# Substitutions in a minibinder against the chemotaxis protein CheW

An arginine on one strand of the bacterial chemotaxis protein CheW places a positive charge beside a patch of leucine, isoleucine and phenylalanine side chains. This site was the target of a helical minibinder of 72 residues. All structures and binding outcomes here were predicted by computation, and none was measured in an assay.

Target sequence: MDKTTERAGTGHYCTFRLARRLFGFNILAVKEVNTQTTFTPIPHAPPEVCGYVNLRGNIVLVLDLRLLLGMEPVARTPESRLIIFKAAVGESFGVLVDAIGEIVTLDASQTEDCRPELEGATGAPRVGELIGGVGKLQGELVILIQAEKLLRAVAKSM

Starting binder sequence: PPFFSSKTLLNLLAAALIQEKDEEAEKYLLEFMESGKREEILRKLNEKAEKEGLESFKEVLKAFKEVWEEVQ

This is the structural model for those sequences.
């Protein structure tokens, strides 16, 4: 087990889609899921930044999760969702995803921790730093993303 | 010290699945998660890395696929 991390036992994940692939965030990281997908652009921001939105008086920075993961961007659809994280993850931000999935429960027999052990392992791509684990859900993979790494990933891309 | 652990390999396969849209990566990831052959795969992959000097993600993925086929 990783030092900072999940103990043996059951985890709960907010799942979502990017393209045809299933992903998850630990639900303890998620503050809310919102249908607002129109954002105010930020001039000169890197492409991974969609913009910001004012939600109930709070300015929320919105990141393009596809671009953070090195995937092709797509136009927003009525199924697009904004996942907003708790303050403990990072101050006032969220990510745009293609669609929200179910909240799922995965136990230790269904998941594997695959957080990178050392930066710069042979052949490791940068996206690997965002991957915390993999899970099996009814024969489908769920790729578990480390929400707490996302803001730093934007800073590195600048 | 080995180049690859089980965690490192799973991370690489998951990354390949995301970025390369590699249908084979999903198969290998699922099979590796369930396999009793993890130690043999890791040993052979690490031997290959020492001998050939794997420098890029694509080289590592190719080496993994070759080792996988040898072990079957």
């Amino acid at each position: 087990m990783d030092k900072t991390t999940e103990r043996a036992g059951t985890g709960h994940y907010c799942t979502f889609r990017l393209a045809r692939r299933l992903f998850g965030f630990n639900i303890l990281a998620v503050k809310e899921v919102n249908t607002q997908t129109t954002f105010t652009p930020i001039p000169h921001a890197p492409p991974e930044v969609c913009g910001y939105v004012n939600l109930r008086g709070n300015i929320v920075l919105v990141l393009d999760l596809r671009l953070l993961l090195g995937m092709e961007p797509v136009a927003r659809t009525p199924e697009s969702r904004l996942i907003i994280f708790k303050a403990a993850v990072g101050e006032s931000f969220g990510v745009l995803v293609d669609a929200i999935g179910e909240i799922v429960t995965l136990d230790a027999s269904q998941t594997e921790d695959c957080r990178p052990e050392l930066e710069g392992a042979t052949g490791a791509p940068r996206v690997g730093e965002l991957i915390g684990g993999v899970g099996k859900l009814q024969g489908e993979l769920v790729i578990l993303i480390q929400a707490e790494k996302l803001l730093r990933a934007v800073a590195k891309s600048m | 010290p080995p180049f690859f652990s089980s965690k490192t390999l799973l991370n690489l396969l998951a990354a390949a699945l995301i970025q390369e849209k590699d249908e084979e990566a999903e198969k290998y990831l699922l099979e590796f998660m369930e396999s009793g052959k993890r130690e043999e795969i890791l040993r052979k992959l690490n031997e290959k890395a020492e001998k050939e000097g794997l420098e890029s993600f694509k080289e590592v993925l190719k080496a993994f696929k070759e080792v996988w086929e040898e072990v079957q």

In the starting model, binder helix 1 ran from the target's acidic Glu112 and Asp113 to its hydrophobic patch, where the binder's Ile18 met Phe23, Leu69, Met71, Ile131 and Ile143. Helix 2 faced the target's Arg20, Arg21, Lys136 and Leu141. Each variant was made from the best design so far and replaced it only if predicted to bind better.

## V60K

Val60, in binder helix 4, only grazed the target's Thr122 and Gly123. With V60K, predicted binding ended up far worse, and no reliable pose emerged. Such marginal contacts do not explain the result, although a charged lysine may have disturbed the binder's own packing.

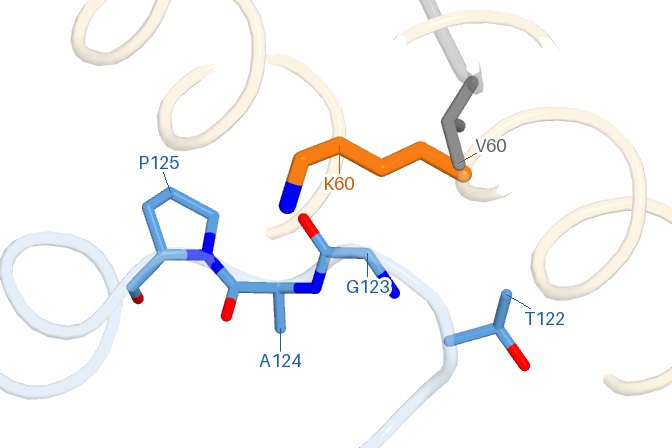
V60K laid onto the earlier pose near target residues Thr122 to Pro125, with the old side chain gray, the new one orange and the target's residues blue. The close-ups each come from a single predicted structure, whose polar contacts are dashed; a bond that most other predictions lack is treated as absent in the text.

## A14M

Ala14, in binder helix 1, rested against the target's Ile131. The A14M variant was predicted to bind less strongly than the starting design. Methionine also reached the target's Val134 and Ile143, but the binder's Leu29 lost Val134, suggesting that the longer side chain crowded a neighbour.

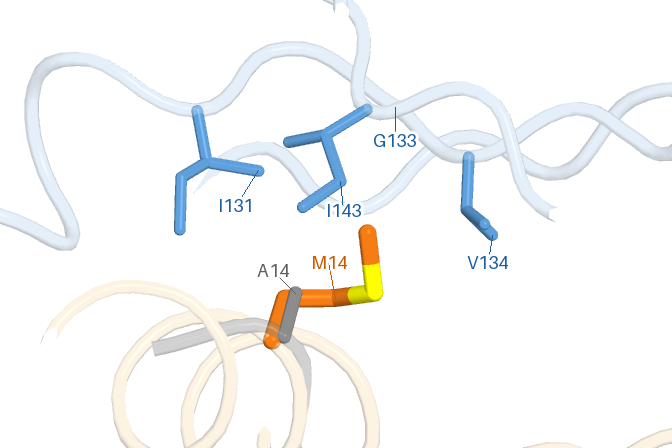
A14M beside the target's Ile131, Val134 and Ile143.

## N11H

Asn11, in binder helix 1, hydrogen-bonded to the backbones of the target's Cys114 and Gly128. The model suggested that N11H lowered affinity. Histidine added packing on the target's Pro116 but lost the Gly128 bond, and the binder's Ile18 left Ile131 and Ile143. An amide probably bridged the two backbone segments better than a ring could.

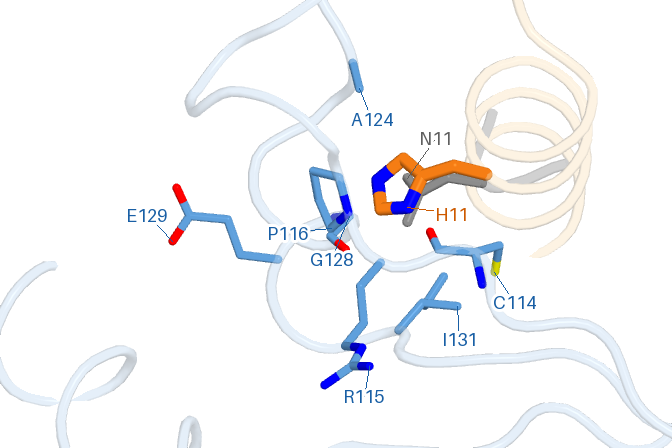
N11H among the target's Cys114, Pro116 and Gly128.

## E26D and L30A

In binder helix 2, Glu26 formed a salt bridge with the target's Arg21 and lay against Leu141, while Leu30 covered Lys136 and Leu141. With both substitutions, the binder was expected to bind worse. Aspartate kept the salt bridge, but both shorter side chains largely withdrew from Leu141. Uncovering that leucine was a plausible cost, though neither substitution was tested alone.

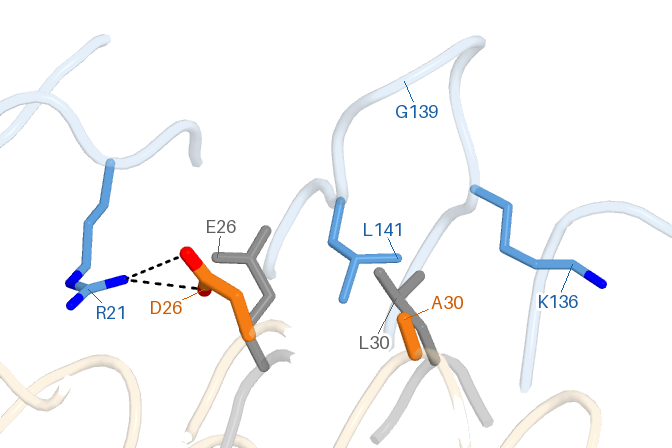
E26D and L30A facing the target's Arg21, Lys136 and Leu141.

## F57Q

Phe57, in binder helix 4, lay against the target's Pro125. Computed binding of the F57Q variant was weaker. Glutamine found no lasting contact and the pose shifted, taking the binder's Lys7 away from the target's Asp113 and Cys114. That rearrangement may have mattered more than the missing ring contact.

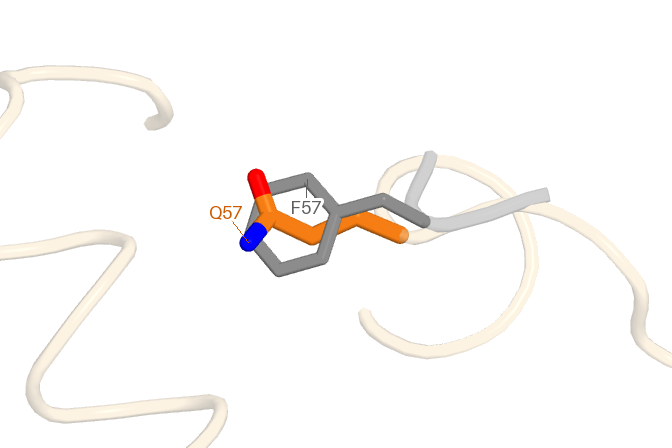
F57Q, with the old binder laid onto the new pose and no target residue close enough to be drawn.

## S5P and R38Q

The binder's Ser5, in the N-terminal loop, hydrogen-bonded to the target's Glu117, and Arg38, in helix 3, formed a salt bridge with Glu112. Together the substitutions left modelled affinity far lower. Proline made no stable contact, and glutamine scarcely reached Glu112. Losing polar partners for these acidic residues probably hurt, but the two effects could not be separated.

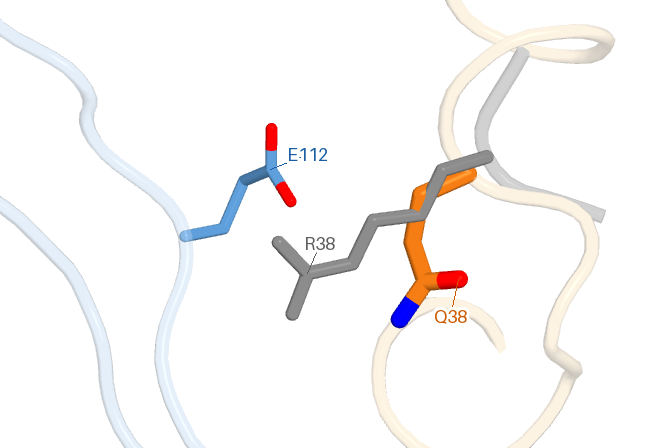
R38Q near the target's Glu112, with the old binder laid onto the new pose.

## L17F and E34P

Leu17, in binder helix 1, lay against the target's Arg21, and Glu34, in helix 2, paired with Lys136. This variant ended up a poorer predicted binder. Phenylalanine extended to the target's Leu141 and Ile143 and gained a backbone hydrogen bond to Arg21, but proline lost the salt bridge and the pose shifted. Either the bulkier ring or a proline-distorted helix could have been responsible.

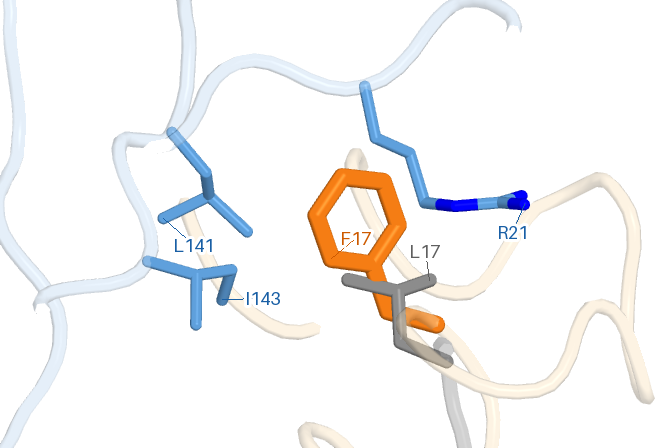
L17F against the target's Arg21, Leu141 and Ile143.

## E26A

This substitution changed only the binder's Glu26, the partner of the target's Arg21 and Leu141. The variant was predicted to bind far less strongly, and its pose could not be determined with confidence. Alanine offered neither charge nor reach, which suggested that glutamate helped to anchor helix 2.

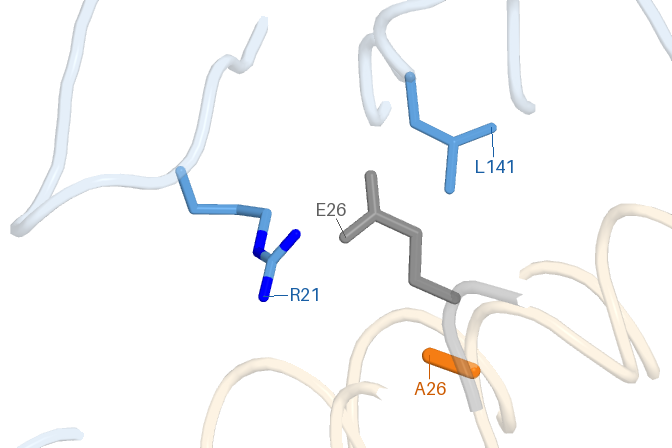
E26A laid onto the earlier pose beside the target's Arg21 and Leu141.

## Q19K

Gln19, in binder helix 1, contacted the target's Val127. According to the model, Q19K reduced affinity. Lysine held no consistent contact, and the binder's Leu29 and Phe57 lost the target's Val134 and Pro125, respectively. A positive charge may have suited this largely nonpolar edge less well than a neutral amide.

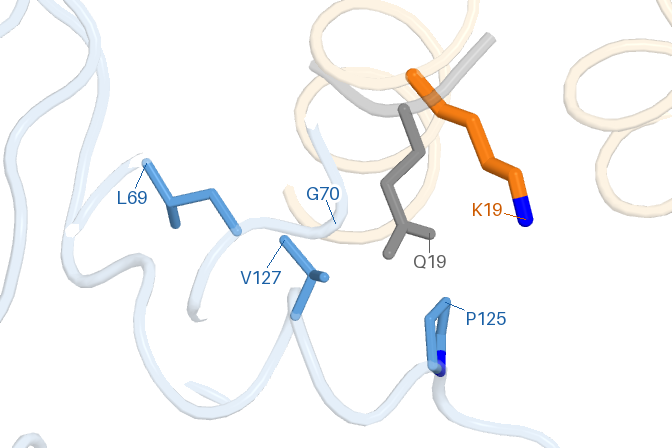
Q19K near the target's Leu69, Gly70, Pro125 and Val127.

## N11W and M33R

The binder's Asn11 bridged the backbones of the target's Cys114 and Gly128, while Met33, in helix 2, spread across Glu112, Val134 and Lys136. Predicted binding ended up far worse with these substitutions. Tryptophan added contacts with the target's Pro116 and Ala124 but lost the Cys114 hydrogen bond, and arginine traded methionine's packing for a salt bridge with Glu112. Either loss might have outweighed the gains.

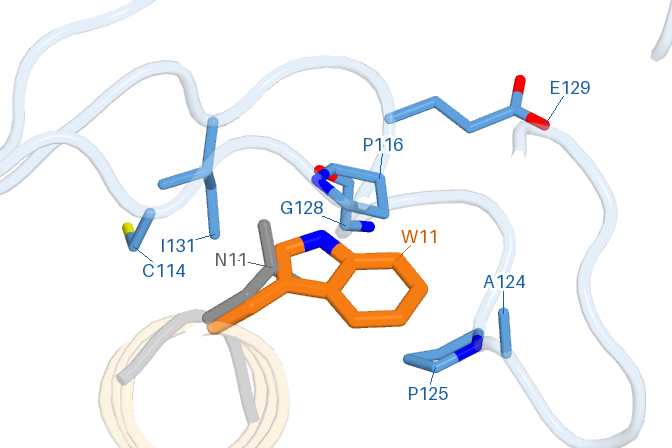
N11W among the target's Cys114, Pro116, Ala124 and Gly128.

## L10I and K21W

Leu10, in binder helix 1, touched the target's Glu112 and Cys114, whereas the binder's Lys21, in the loop after that helix, had no regular partner. The variant was computed to bind more strongly and became the best design so far. Isoleucine kept leucine's contacts and added the target's Val134, while tryptophan just brushed Pro125. A closer hydrophobic fit at position 10 was plausible, but the gain could not be assigned to either substitution.

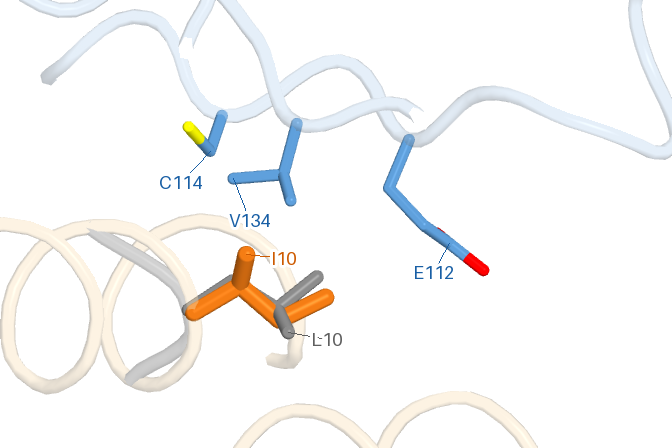
L10I against the target's Glu112, Cys114 and Val134.

## F57P

The binder's Phe57 still lay against the target's Pro125. The model indicated that F57P raised affinity, and it was carried forward with L10I and K21W. Proline itself only skimmed the target's Gly123, but the binder's Trp21 now lay on Arg20 and Arg21, while Ala15 lost Pro125 and Gln19 lost Val127.

Glutamine had also removed the ring, in the earlier background, with the opposite result. The benefit therefore probably came from proline's effect on the local backbone, or from its combination with Trp21, whose aromatic face suits arginine side chains.

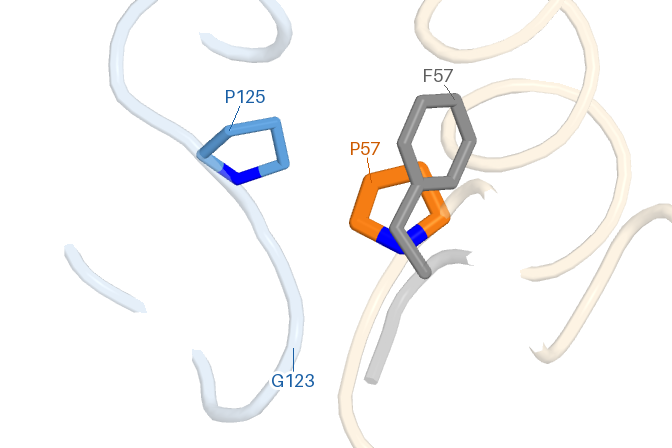
F57P near the target's Gly123 and Pro125, with the old binder laid onto the new pose.

## E26L

The binder's Glu26 now hydrogen-bonded to the backbone of the target's Leu141, besides packing on it and pairing with Arg21. With E26L, the binder was expected to bind worse than the best design so far. Leucine retained the packing but neither polar interaction, so hydrophobic contact alone appeared unable to replace the carboxylate.

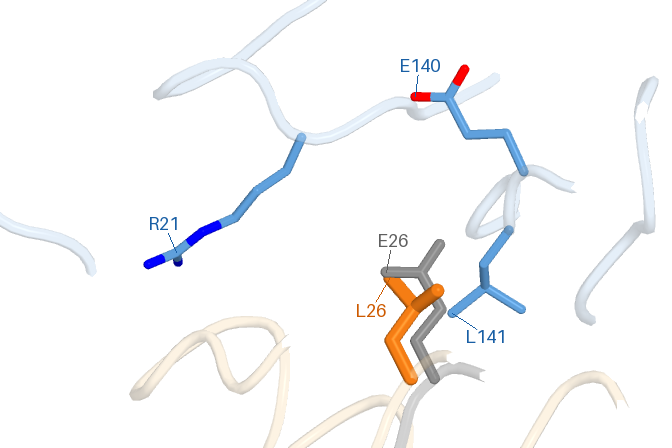
E26L beside the target's Arg21, Glu140 and Leu141.

## E34K

The binder's Glu34 lay against the target's Lys136 and formed a salt bridge with it. The E34K variant was predicted to bind about as strongly as the best design so far and was not retained. Lysine made no lasting contact, suggesting that this salt bridge contributed little. The binder's Glu26 also lost its bridge to the target's Arg21, so that pairing alone may not account for the value of Glu26.

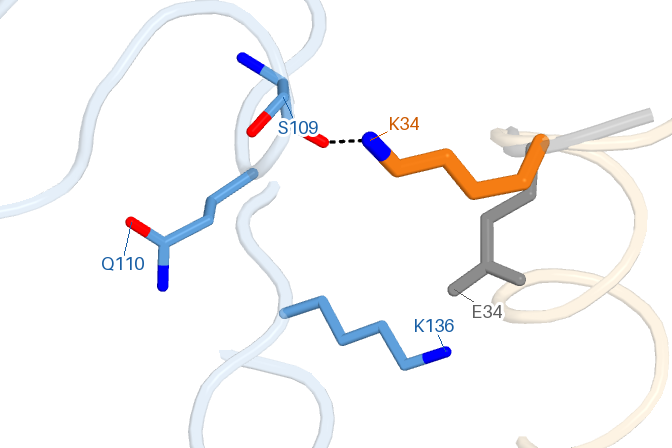
E34K near the target's Ser109, Gln110 and Lys136.

## A15I

Ala15, in binder helix 1, was only just in contact with the target's Ile131. Modelled affinity stayed roughly where it was with A15I, so alanine remained. Isoleucine reached the target's Pro125 and Gly128; this loop apparently had room for a larger side chain but offered little in return.

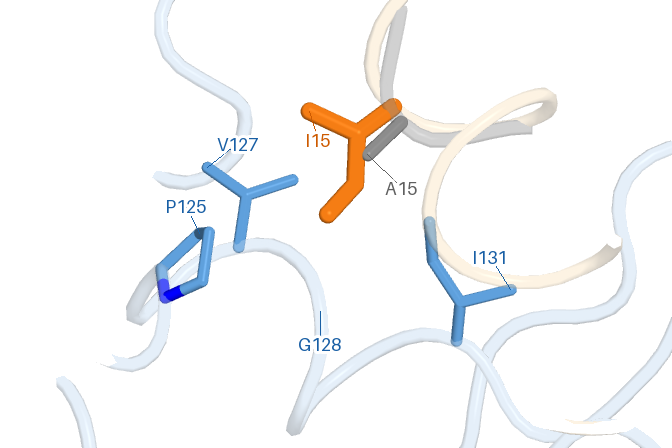
A15I near the target's Pro125, Val127, Gly128 and Ile131.

## L12I and E55D

Leu12, in binder helix 1, rested on the target's Gly123, which the binder's loop residue Glu55 also grazed. Predicted binding ended up about the same, and neither substitution was kept. Isoleucine contacted the target's Pro125 instead, and aspartate lost touch with the target. These conservative changes seemed merely to redistribute peripheral contacts.

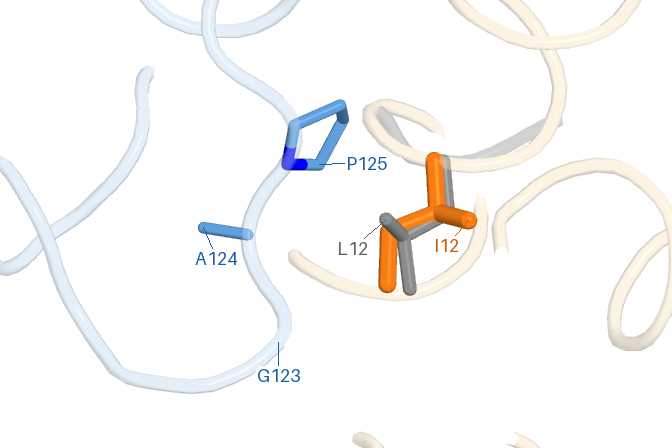
L12I beside the target's Gly123, Ala124 and Pro125.

## E26M and R38H

The binder's Glu26 engaged the target's Arg21 and Leu141, and its Arg38 paired with Glu112. Computed binding of this variant was far weaker. Methionine lay on the target's Glu140 and Leu141 without the polar bonds, and histidine made no stable contact. The pose shifted, pulling the binder's Lys7 and Ile10 off the target's Cys114. Removing charged anchors from separate helices probably unseated the binder, though their shares remained unknown.

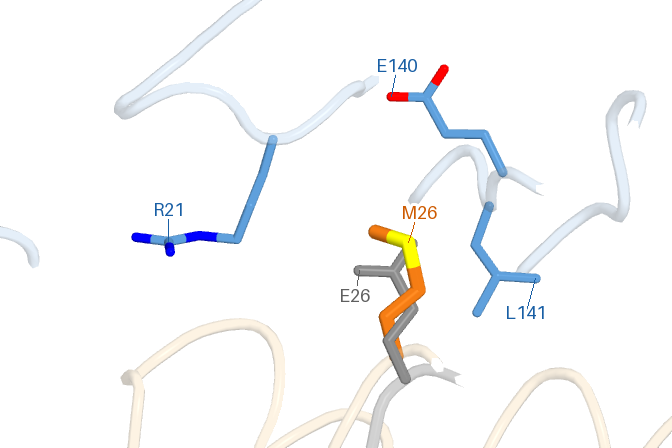
E26M beside the target's Arg21, Glu140 and Leu141.

## K7R

Lys7, in binder helix 1, lay along the target's Asp113, Cys114 and Glu117. The model suggested that K7R left affinity essentially unchanged, so lysine stayed. Arginine formed salt bridges with both acids and a hydrogen bond to the backbone of the target's Arg115. Its closeness to the like charge of Arg115, and the loss of contact between the binder's Met33 and Glu112, may have offset those gains.

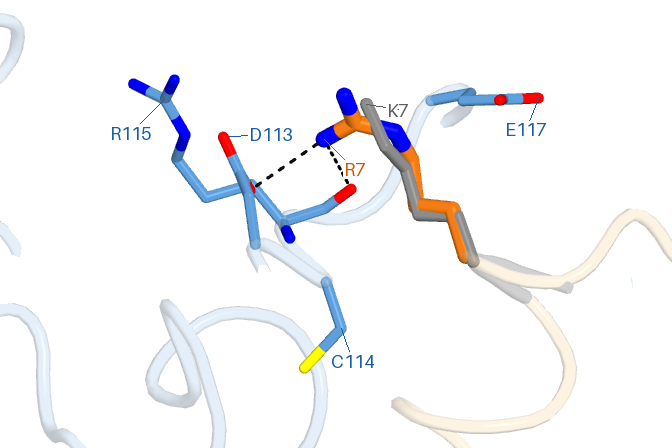
K7R among the target's Asp113, Cys114, Arg115 and Glu117.

## The final design and the preferences of CheW

The best design overall carried L10I, K21W and F57P. It was predicted to bind far better than the starting design, with a confidently modelled interface.

Final binder sequence: PPFFSSKTLINLLAAALIQEWDEEAEKYLLEFMESGKREEILRKLNEKAEKEGLESPKEVLKAFKEVWEEVQ

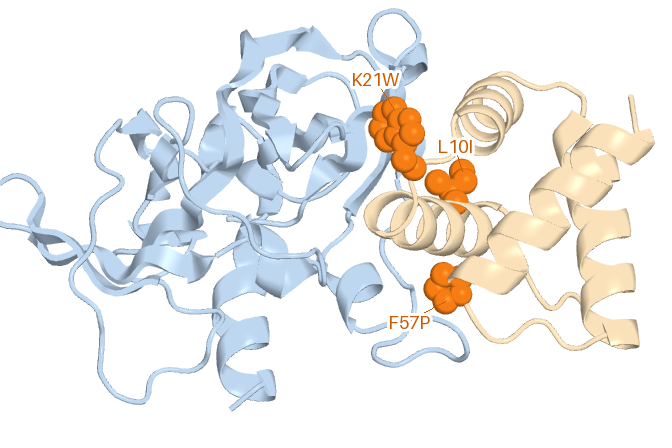
The final complex, with the target pale blue, the binder pale orange and the side chains that differ from the start shown as orange spheres.

The predictions favored a hydrophobic centre held in place by polar anchors. The binder's Ile18, never varied, filled the target's hydrophobic patch. Around it, the models preferred a small alanine at binder position 14 and supported keeping Leu30 and Met33 over the target's Leu141 and Val134, although those two were changed only in paired substitutions. Ile10 and Trp21 were favored as a pair, with Pro57 adding to them.

Among the binder's polar positions, the predictions favored asparagine at 11, bridging the backbones of the target's Cys114 and Gly128, and glutamate at 26, long enough to engage both Arg21 and Leu141. Glutamine was preferred to lysine at 19. Arg38 also appeared worth keeping opposite the target's Glu112, again on paired evidence only. Binder positions 7, 12, 15, 34 and 55 tolerated the changes tried.

The predictions argued against rings at binder position 11, methionine at 14, uncharged residues at 26, glutamine at 57 and lysine at 60. Additional contacts seemed to count for little when they displaced existing packing or a backbone hydrogen bond.